# A nanobody against a LIM zinc-binding domain-containing protein from Thermoproteaceae

Target sequence: MFDRVKSLCVKKLMPIKCPYCGSAVIEAVKSWDMPKMGYHVTHYRCKTCGGLFNHYVGRGREFVLRVGLRKKTSA

Starting nanobody, numbered sequentially along the chain: QVQLVESGGGLVQAGGSLRLACIASGRTSSIVYTAWFRQAPGKEREFVAAIFLILDATYYGESVKGRFTISRDNAKNTVYLQMNRLKPEDTAVYFCAATLEDPLDPSDEEYYDFWGQGTQVTVSS

A model of the two together, with the target as the first chain:
């Protein structure tokens, strides 16, 4: 298991919080499945700091990853 | 802080195989995605393959599906690109790239912060 994020959550009961500022005031923007991997992914925006992050749940695992910003002009 | 070095490029005949390696150093445990892109002279850089290192999910550009395989060495900080059934149109400089954050689109080069210097692959007919 990689140690890059403090989102190694014990399954099910961990509240989802912004990985940037710790706020629980977050909004789901969209979600999708990764069927081959058995994961459900929700893209969140933190309403306190504006940070973007993804929540992954599946196969008895649950974790959060920060979402990066694009570096060039979007198309 | 991540440094990436590609190796394994060279000249190969059409139909042949070549294996590229992307060797990472620095904060390697923080890498979330490693990807390969390629650029032929006069063309825009093109997505080749990516691997999501947390789940080992893999993604491929349409022109390489079924011929190229991206993989990683669990004991090393190395990601490989196995290129089989090479064609002259695969001729390009191949770059590996990495990001420490989740990209919304792993095929979009604009999400990758760290890049290697590139390695030339030339496929002769």

All structures and binding outcomes here are predictions from computer models of the interface, not measurements.

## Round 1

Q: What does I31V, in the nanobody's CDR1, do?

A: Predicted binding is essentially unchanged. Neither isoleucine nor the smaller valine holds a steady contact with the target, so the missing methyl group probably matters little. The starting design remains the parent.

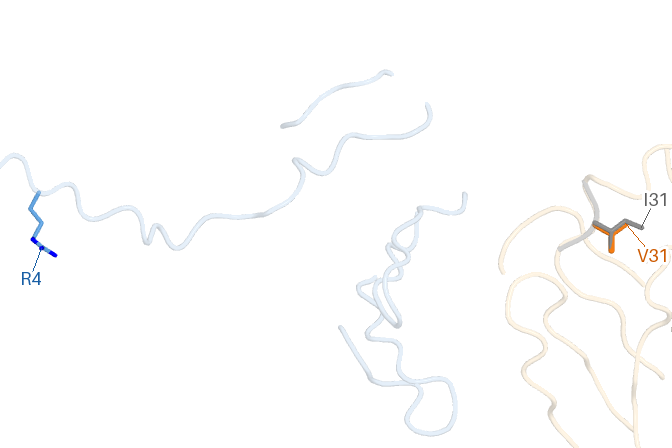
I31V near target Arg4, with the old side chain gray, the new one orange and target residues blue. Only one of the repeated predictions is pictured each time, with dashes for its possible hydrogen bonds; the description keeps to bonds found in a majority of the models.

## Round 2

Q: What happens when E101L and D113Q remove two acidic side chains from CDR3?

A: Predicted binding is improved. Glu101 lies against target Arg66 and Gly68, and leucine keeps both contacts while adding Val67, a plausible partner for a nonpolar side chain. Gln113 gives up the aspartate's salt bridge to target Lys71.

Elsewhere, binder Asp102 gains a backbone hydrogen bond to target Asn54 and binder Leu104 reaches target Trp32, while a few packing contacts disappear. Neither substitution can be credited alone, and both pass into the new parent.

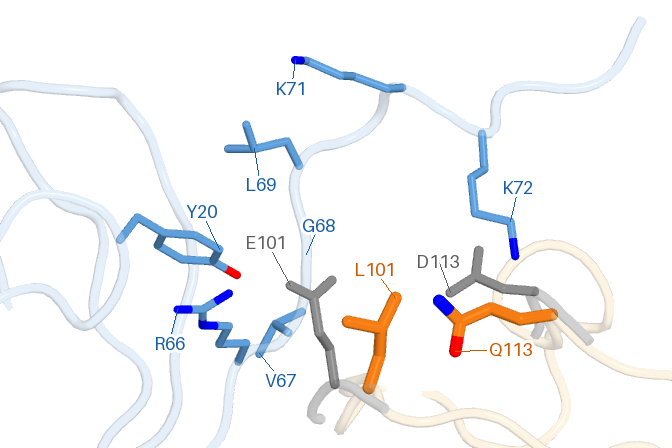
E101L and D113Q with target Arg66, Val67, Gly68 and Lys71.

## Round 3

Q: How does the CDR3 pair E110A and Y111R fare?

A: The modelled interaction is about as strong as before. In this parent, Glu110 has no steady target contact and Tyr111 only grazes target Val67. Neither replacement engages the target, so little seems to be lost or gained. The parent stays.

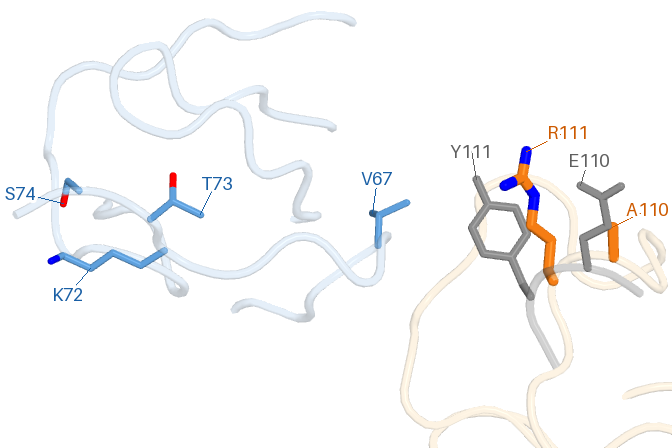
E110A and Y111R near target Val67 and Lys72.

## Round 4

Q: What about Y111E on its own?

A: Predicted binding is reduced. Glutamate loses the tyrosine's faint touch on target Val67 and forms no salt bridge, although this stretch of the target is basic. The binder's new contacts with target Asn54 and Trp32 from round 2 also vanish, while others return at target Leu65 and Met37. Since arginine is tolerated here alongside E110A, the cost may reflect a shift in the loop more than the missing ring. The substitution is dropped.

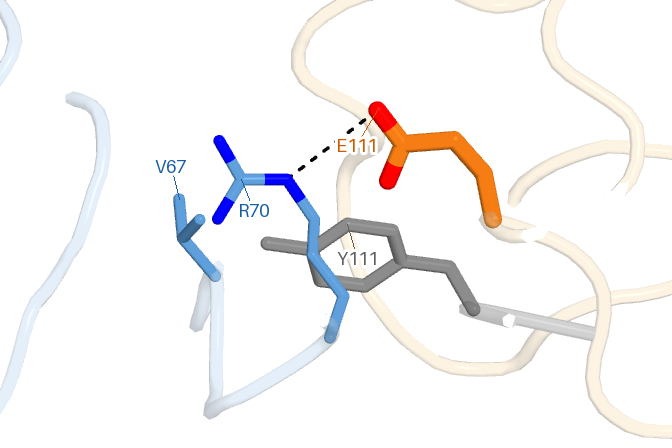
Y111E near target Val67 and Arg70.

## Round 5

Q: What follows from L101I, which swaps a CDR3 leucine for its isomer?

A: The modelled interaction gets much weaker. Isoleucine still meets target Arg66 and Gly68 but misses Val67. Among other rearrangements, binder Asp102 loses its backbone hydrogen bond to target Asn54, and binder Leu104 leaves target Trp32. Isoleucine branches closer to the backbone, which may seat the loop less well despite similar hydrophobicity. Leu101 stays.

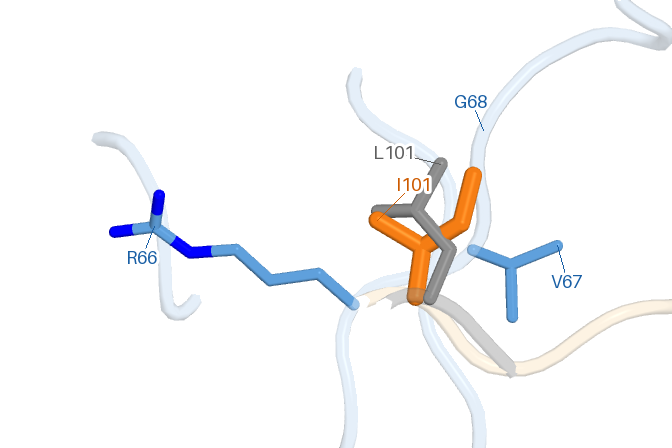
L101I against target Arg66, Val67 and Gly68.

## Round 6

Q: What is the effect of F52A in CDR2?

A: Predicted binding is sharply reduced. The phenylalanine ring rests on target Tyr56 and Leu65, and alanine is too short to reach either. Binder Asp102 packs against those same residues, so the ring probably completes a shared hydrophobic patch. New CDR2 contacts with target Arg61, Phe63 and Met37 do not compensate, and the parent keeps Phe52.

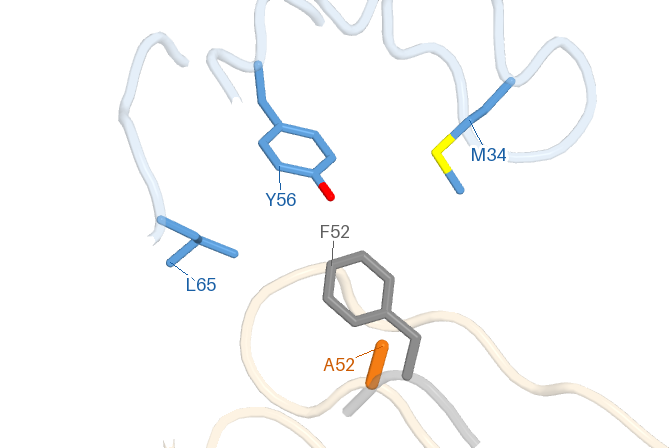
F52A beside target Met34, Tyr56 and Leu65.

## Round 7

Q: How does the nanobody respond to V32W in CDR1 together with A57W in CDR2?

A: Predicted binding is greatly reduced, and the model cannot place the variant reliably. In the parent, Val32 just brushes target Leu65, and Ala57 sits at the fringe of target Met34 and Met37. Tryptophan may be too bulky for one or both sites, but the pair does not reveal which. Neither is kept.

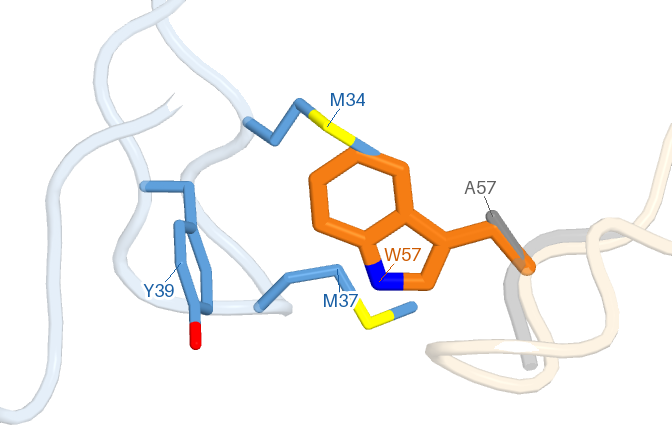
A57W, from the variant overlaid on the parent's pose, near target Met34, Met37 and Tyr39.

## Round 8

Q: Where do L101Y and Y112I, both in CDR3, lead?

A: The modelled interaction becomes far weaker. Like isoleucine before it, Tyr101 touches target Arg66 and Gly68 but not Val67, and the binder again loses contacts with target Asn54 and Trp32. Ile112 gains a backbone hydrogen bond to target Lys71, where the tyrosine has no steady partner. The resemblance to round 5 suggests a poor fit at position 101, though Y112I could contribute. Both are discarded.

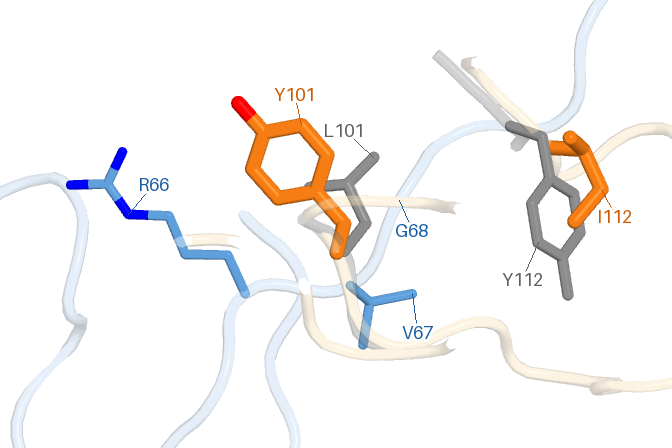
L101Y and Y112I, shown with target Arg66, Val67 and Gly68.

## Round 9

Q: Does E110Y in CDR3 make a difference?

A: Predicted binding is effectively unchanged. The tyrosine lies against target Lys71, whereas the parent's glutamate has no lasting contact. An aromatic ring can pack along a lysine side chain, but this added contact brings no clear benefit. Glu110 stays.

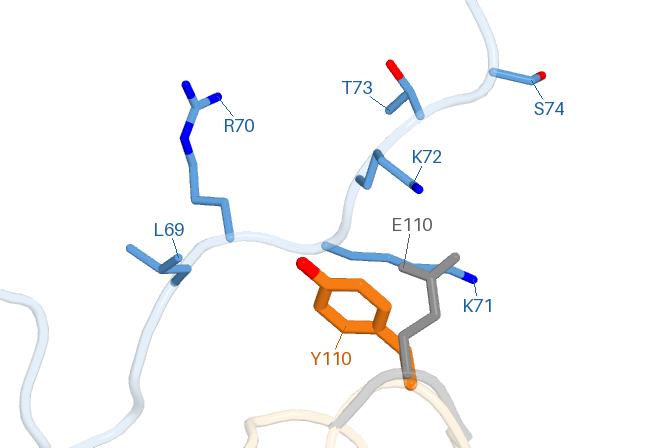
E110Y beside target Arg70, Lys71 and Lys72.

## Round 10

Q: What comes of combining D102L and Y111F in CDR3?

A: Predicted binding is severely reduced, and no dependable bound arrangement emerges. The parent's Asp102 hydrogen-bonds to target Asn54 and Tyr56, packs against Tyr56 and Leu65, and pairs its backbone with that of Arg66. Leucine has a similar shape but cannot make side-chain hydrogen bonds.

Y111F only removes a hydroxyl from a residue that scarcely meets target Val67. D102L is therefore the likelier cause, although it is not tested alone. The parent is retained.

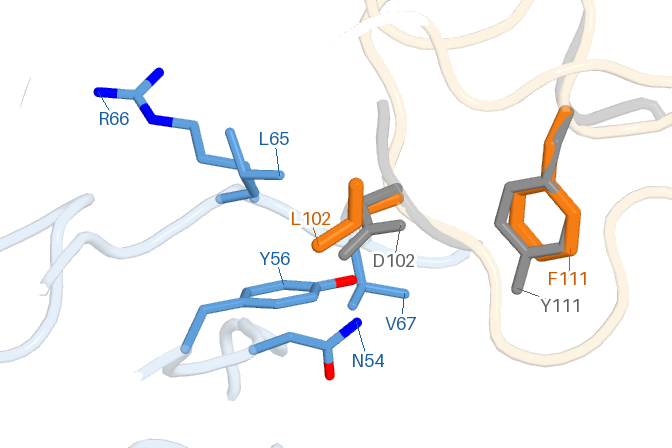
D102L and Y111F, overlaid on the parent's pose, with target Asn54, Tyr56, Leu65, Arg66 and Val67.

## Round 11

Q: What do L55Y in CDR2 and L101Q in CDR3 do together?

A: The modelled interaction gets much weaker, and the variant's position on the target is uncertain. The parent's Leu55 nestles among target Met34, Met37, Tyr39 and Tyr56, where a larger tyrosine might not fit. Glutamine puts a polar group where Leu101 meets target Arg66, Val67 and Gly68. Either change could be responsible, and both leucines stay.

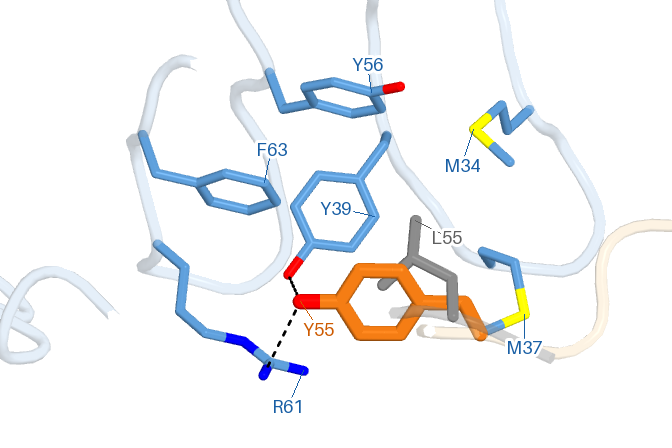
L55Y among target Met34, Met37, Tyr39 and Tyr56.

## Round 12

Q: How does L53F in CDR2 turn out?

A: Predicted binding is reduced. Neither side chain makes steady contact with the target, so the contacts do not explain the loss. The larger ring might alter the shape of CDR2 next to binder Phe52. The parent keeps Leu53.

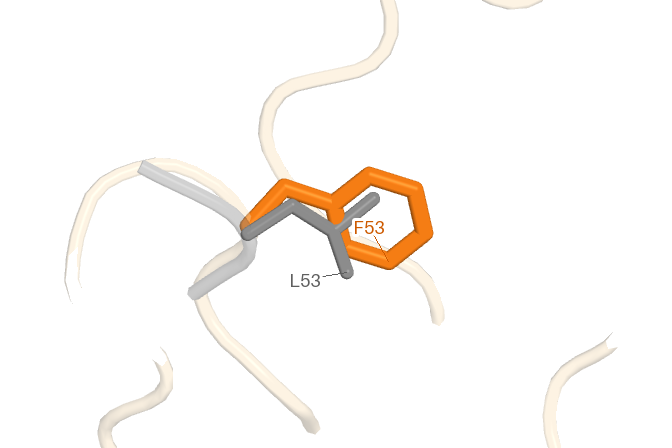
L53F, with no target residue close enough to be drawn.

## Round 13

Q: What is the result of L104Y with Y111N in CDR3?

A: A large drop in predicted binding follows. Leu104 packs against target Lys30, Trp32 and His43, and tyrosine keeps the first two but loses His43. Asn111 gives up the marginal contact with target Val67, while binder Leu101 slips off target Gly68. The bulkier residue at 104 may displace the loop, but position 111 is also sensitive in round 4, so the cause remains open. Neither substitution goes forward.

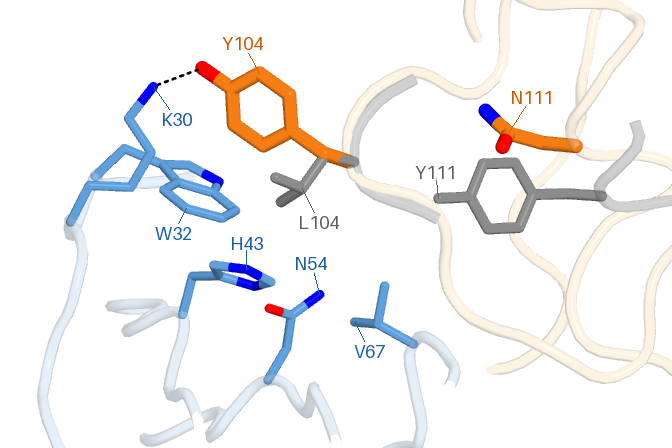
L104Y and Y111N with target Lys30, Trp32, His43 and Val67.

## Round 14

Q: What does reversing a CDR3 charge with E110R do?

A: Predicted binding stays about level. Arginine, like the parent's glutamate, finds no steady partner on the target. Together with the alanine and tyrosine variants, this suggests that the side chain at 110 matters little in this parent, which is retained.

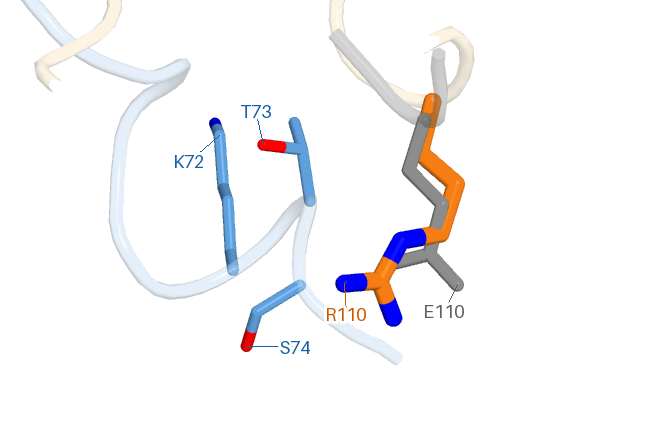
E110R near target Lys72, Thr73 and Ser74.

## Round 15

Q: How does Q113Y in CDR3 affect the design?

A: The modelled interaction gets stronger. Glutamine has no steady contact, whereas tyrosine hydrogen-bonds to the backbone of target Leu69 and packs against Lys71. Nearby, binder Asp108 forms a salt bridge with target Arg70, and binder Glu110 packs on Arg70 and pairs its backbone with that of Lys71. The tyrosine appears to hold this target loop against CDR3. The variant becomes the parent.

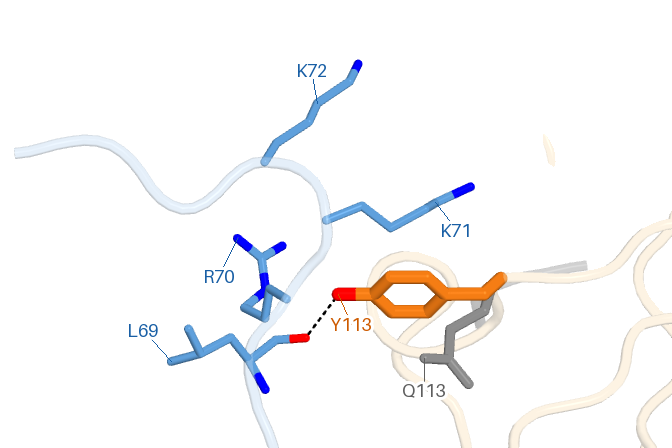
Q113Y beside target Leu69, Arg70 and Lys71.

## Round 16

Q: And what happens with Y113E at the same position?

A: Predicted binding is reduced. Glutamate loses both of the tyrosine's contacts and forms no salt bridge with target Lys71. The contacts that binder Asp108 and Glu110 make with target Arg70 and Lys71 go too, supporting the inference that the tyrosine steadies this region. Tyr113 stays.

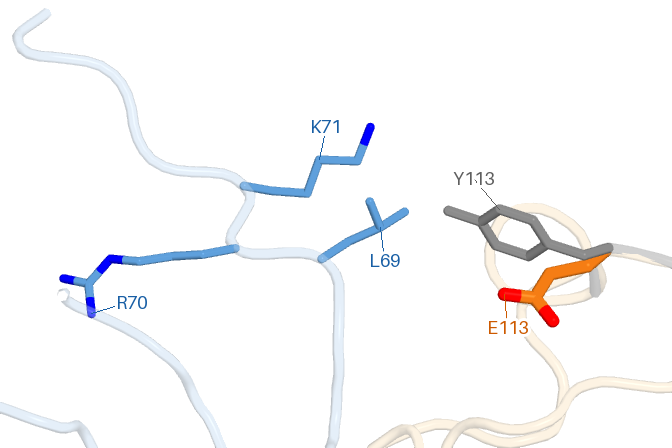
Y113E beside target Leu69, Arg70 and Lys71.

## What this target wants from a binder

The best design comes from round 15 and differs from the start by E101L and D113Y. Its predicted binding is greatly improved, and its interface is modelled with confidence.

Final sequence: QVQLVESGGGLVQAGGSLRLACIASGRTSSIVYTAWFRQAPGKEREFVAAIFLILDATYYGESVKGRFTISRDNAKNTVYLQMNRLKPEDTAVYFCAATLLDPLDPSDEEYYYFWGQGTQVTVSS

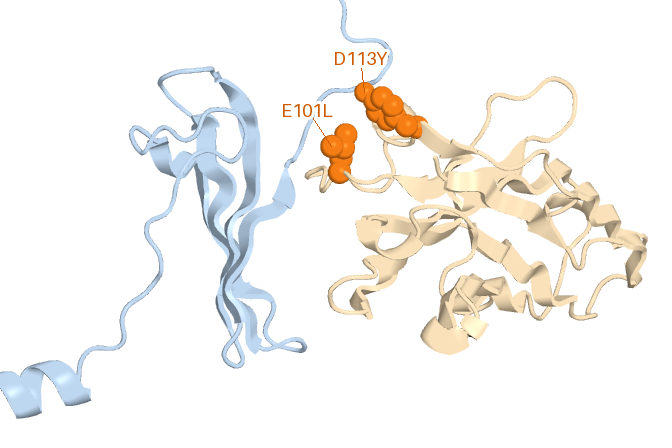
The final complex, with the target pale blue, the binder pale orange and the side chains that differ from the start as orange spheres.

The predictions favor a snug hydrophobic CDR2, with an aromatic Phe52 on target Tyr56 and Leu65, and Leu55 among target Met34, Met37, Tyr39 and Tyr56. In CDR3 they favor Leu101 against target Val67 and Gly68, Asp102 as a small hydrogen-bonding partner for target Asn54 and Tyr56, and Leu104 against target Trp32 and His43. The evidence for binder positions 55, 102 and 104 rests on contacts and paired substitutions, so it is less direct.

At the target's loop from Leu69 to Lys71, the models prefer binder Tyr113, which offers both packing and a hydrogen bond, accompanied by binder Asp108's salt bridge to target Arg70. Binder positions 31 and 110 tolerate the changes tried, though 110 is varied only before Tyr113 arrives.

The predictions argue against shrinking Phe52, swapping Leu101 even for isoleucine, or enlarging Leu53. More tentatively, they discourage extra bulk at binder positions 32, 55, 57 and 104. Opposite charge alone is a poor guide: the target loop is basic, yet glutamate at binder position 111 or 113 gives weaker predicted binding than tyrosine.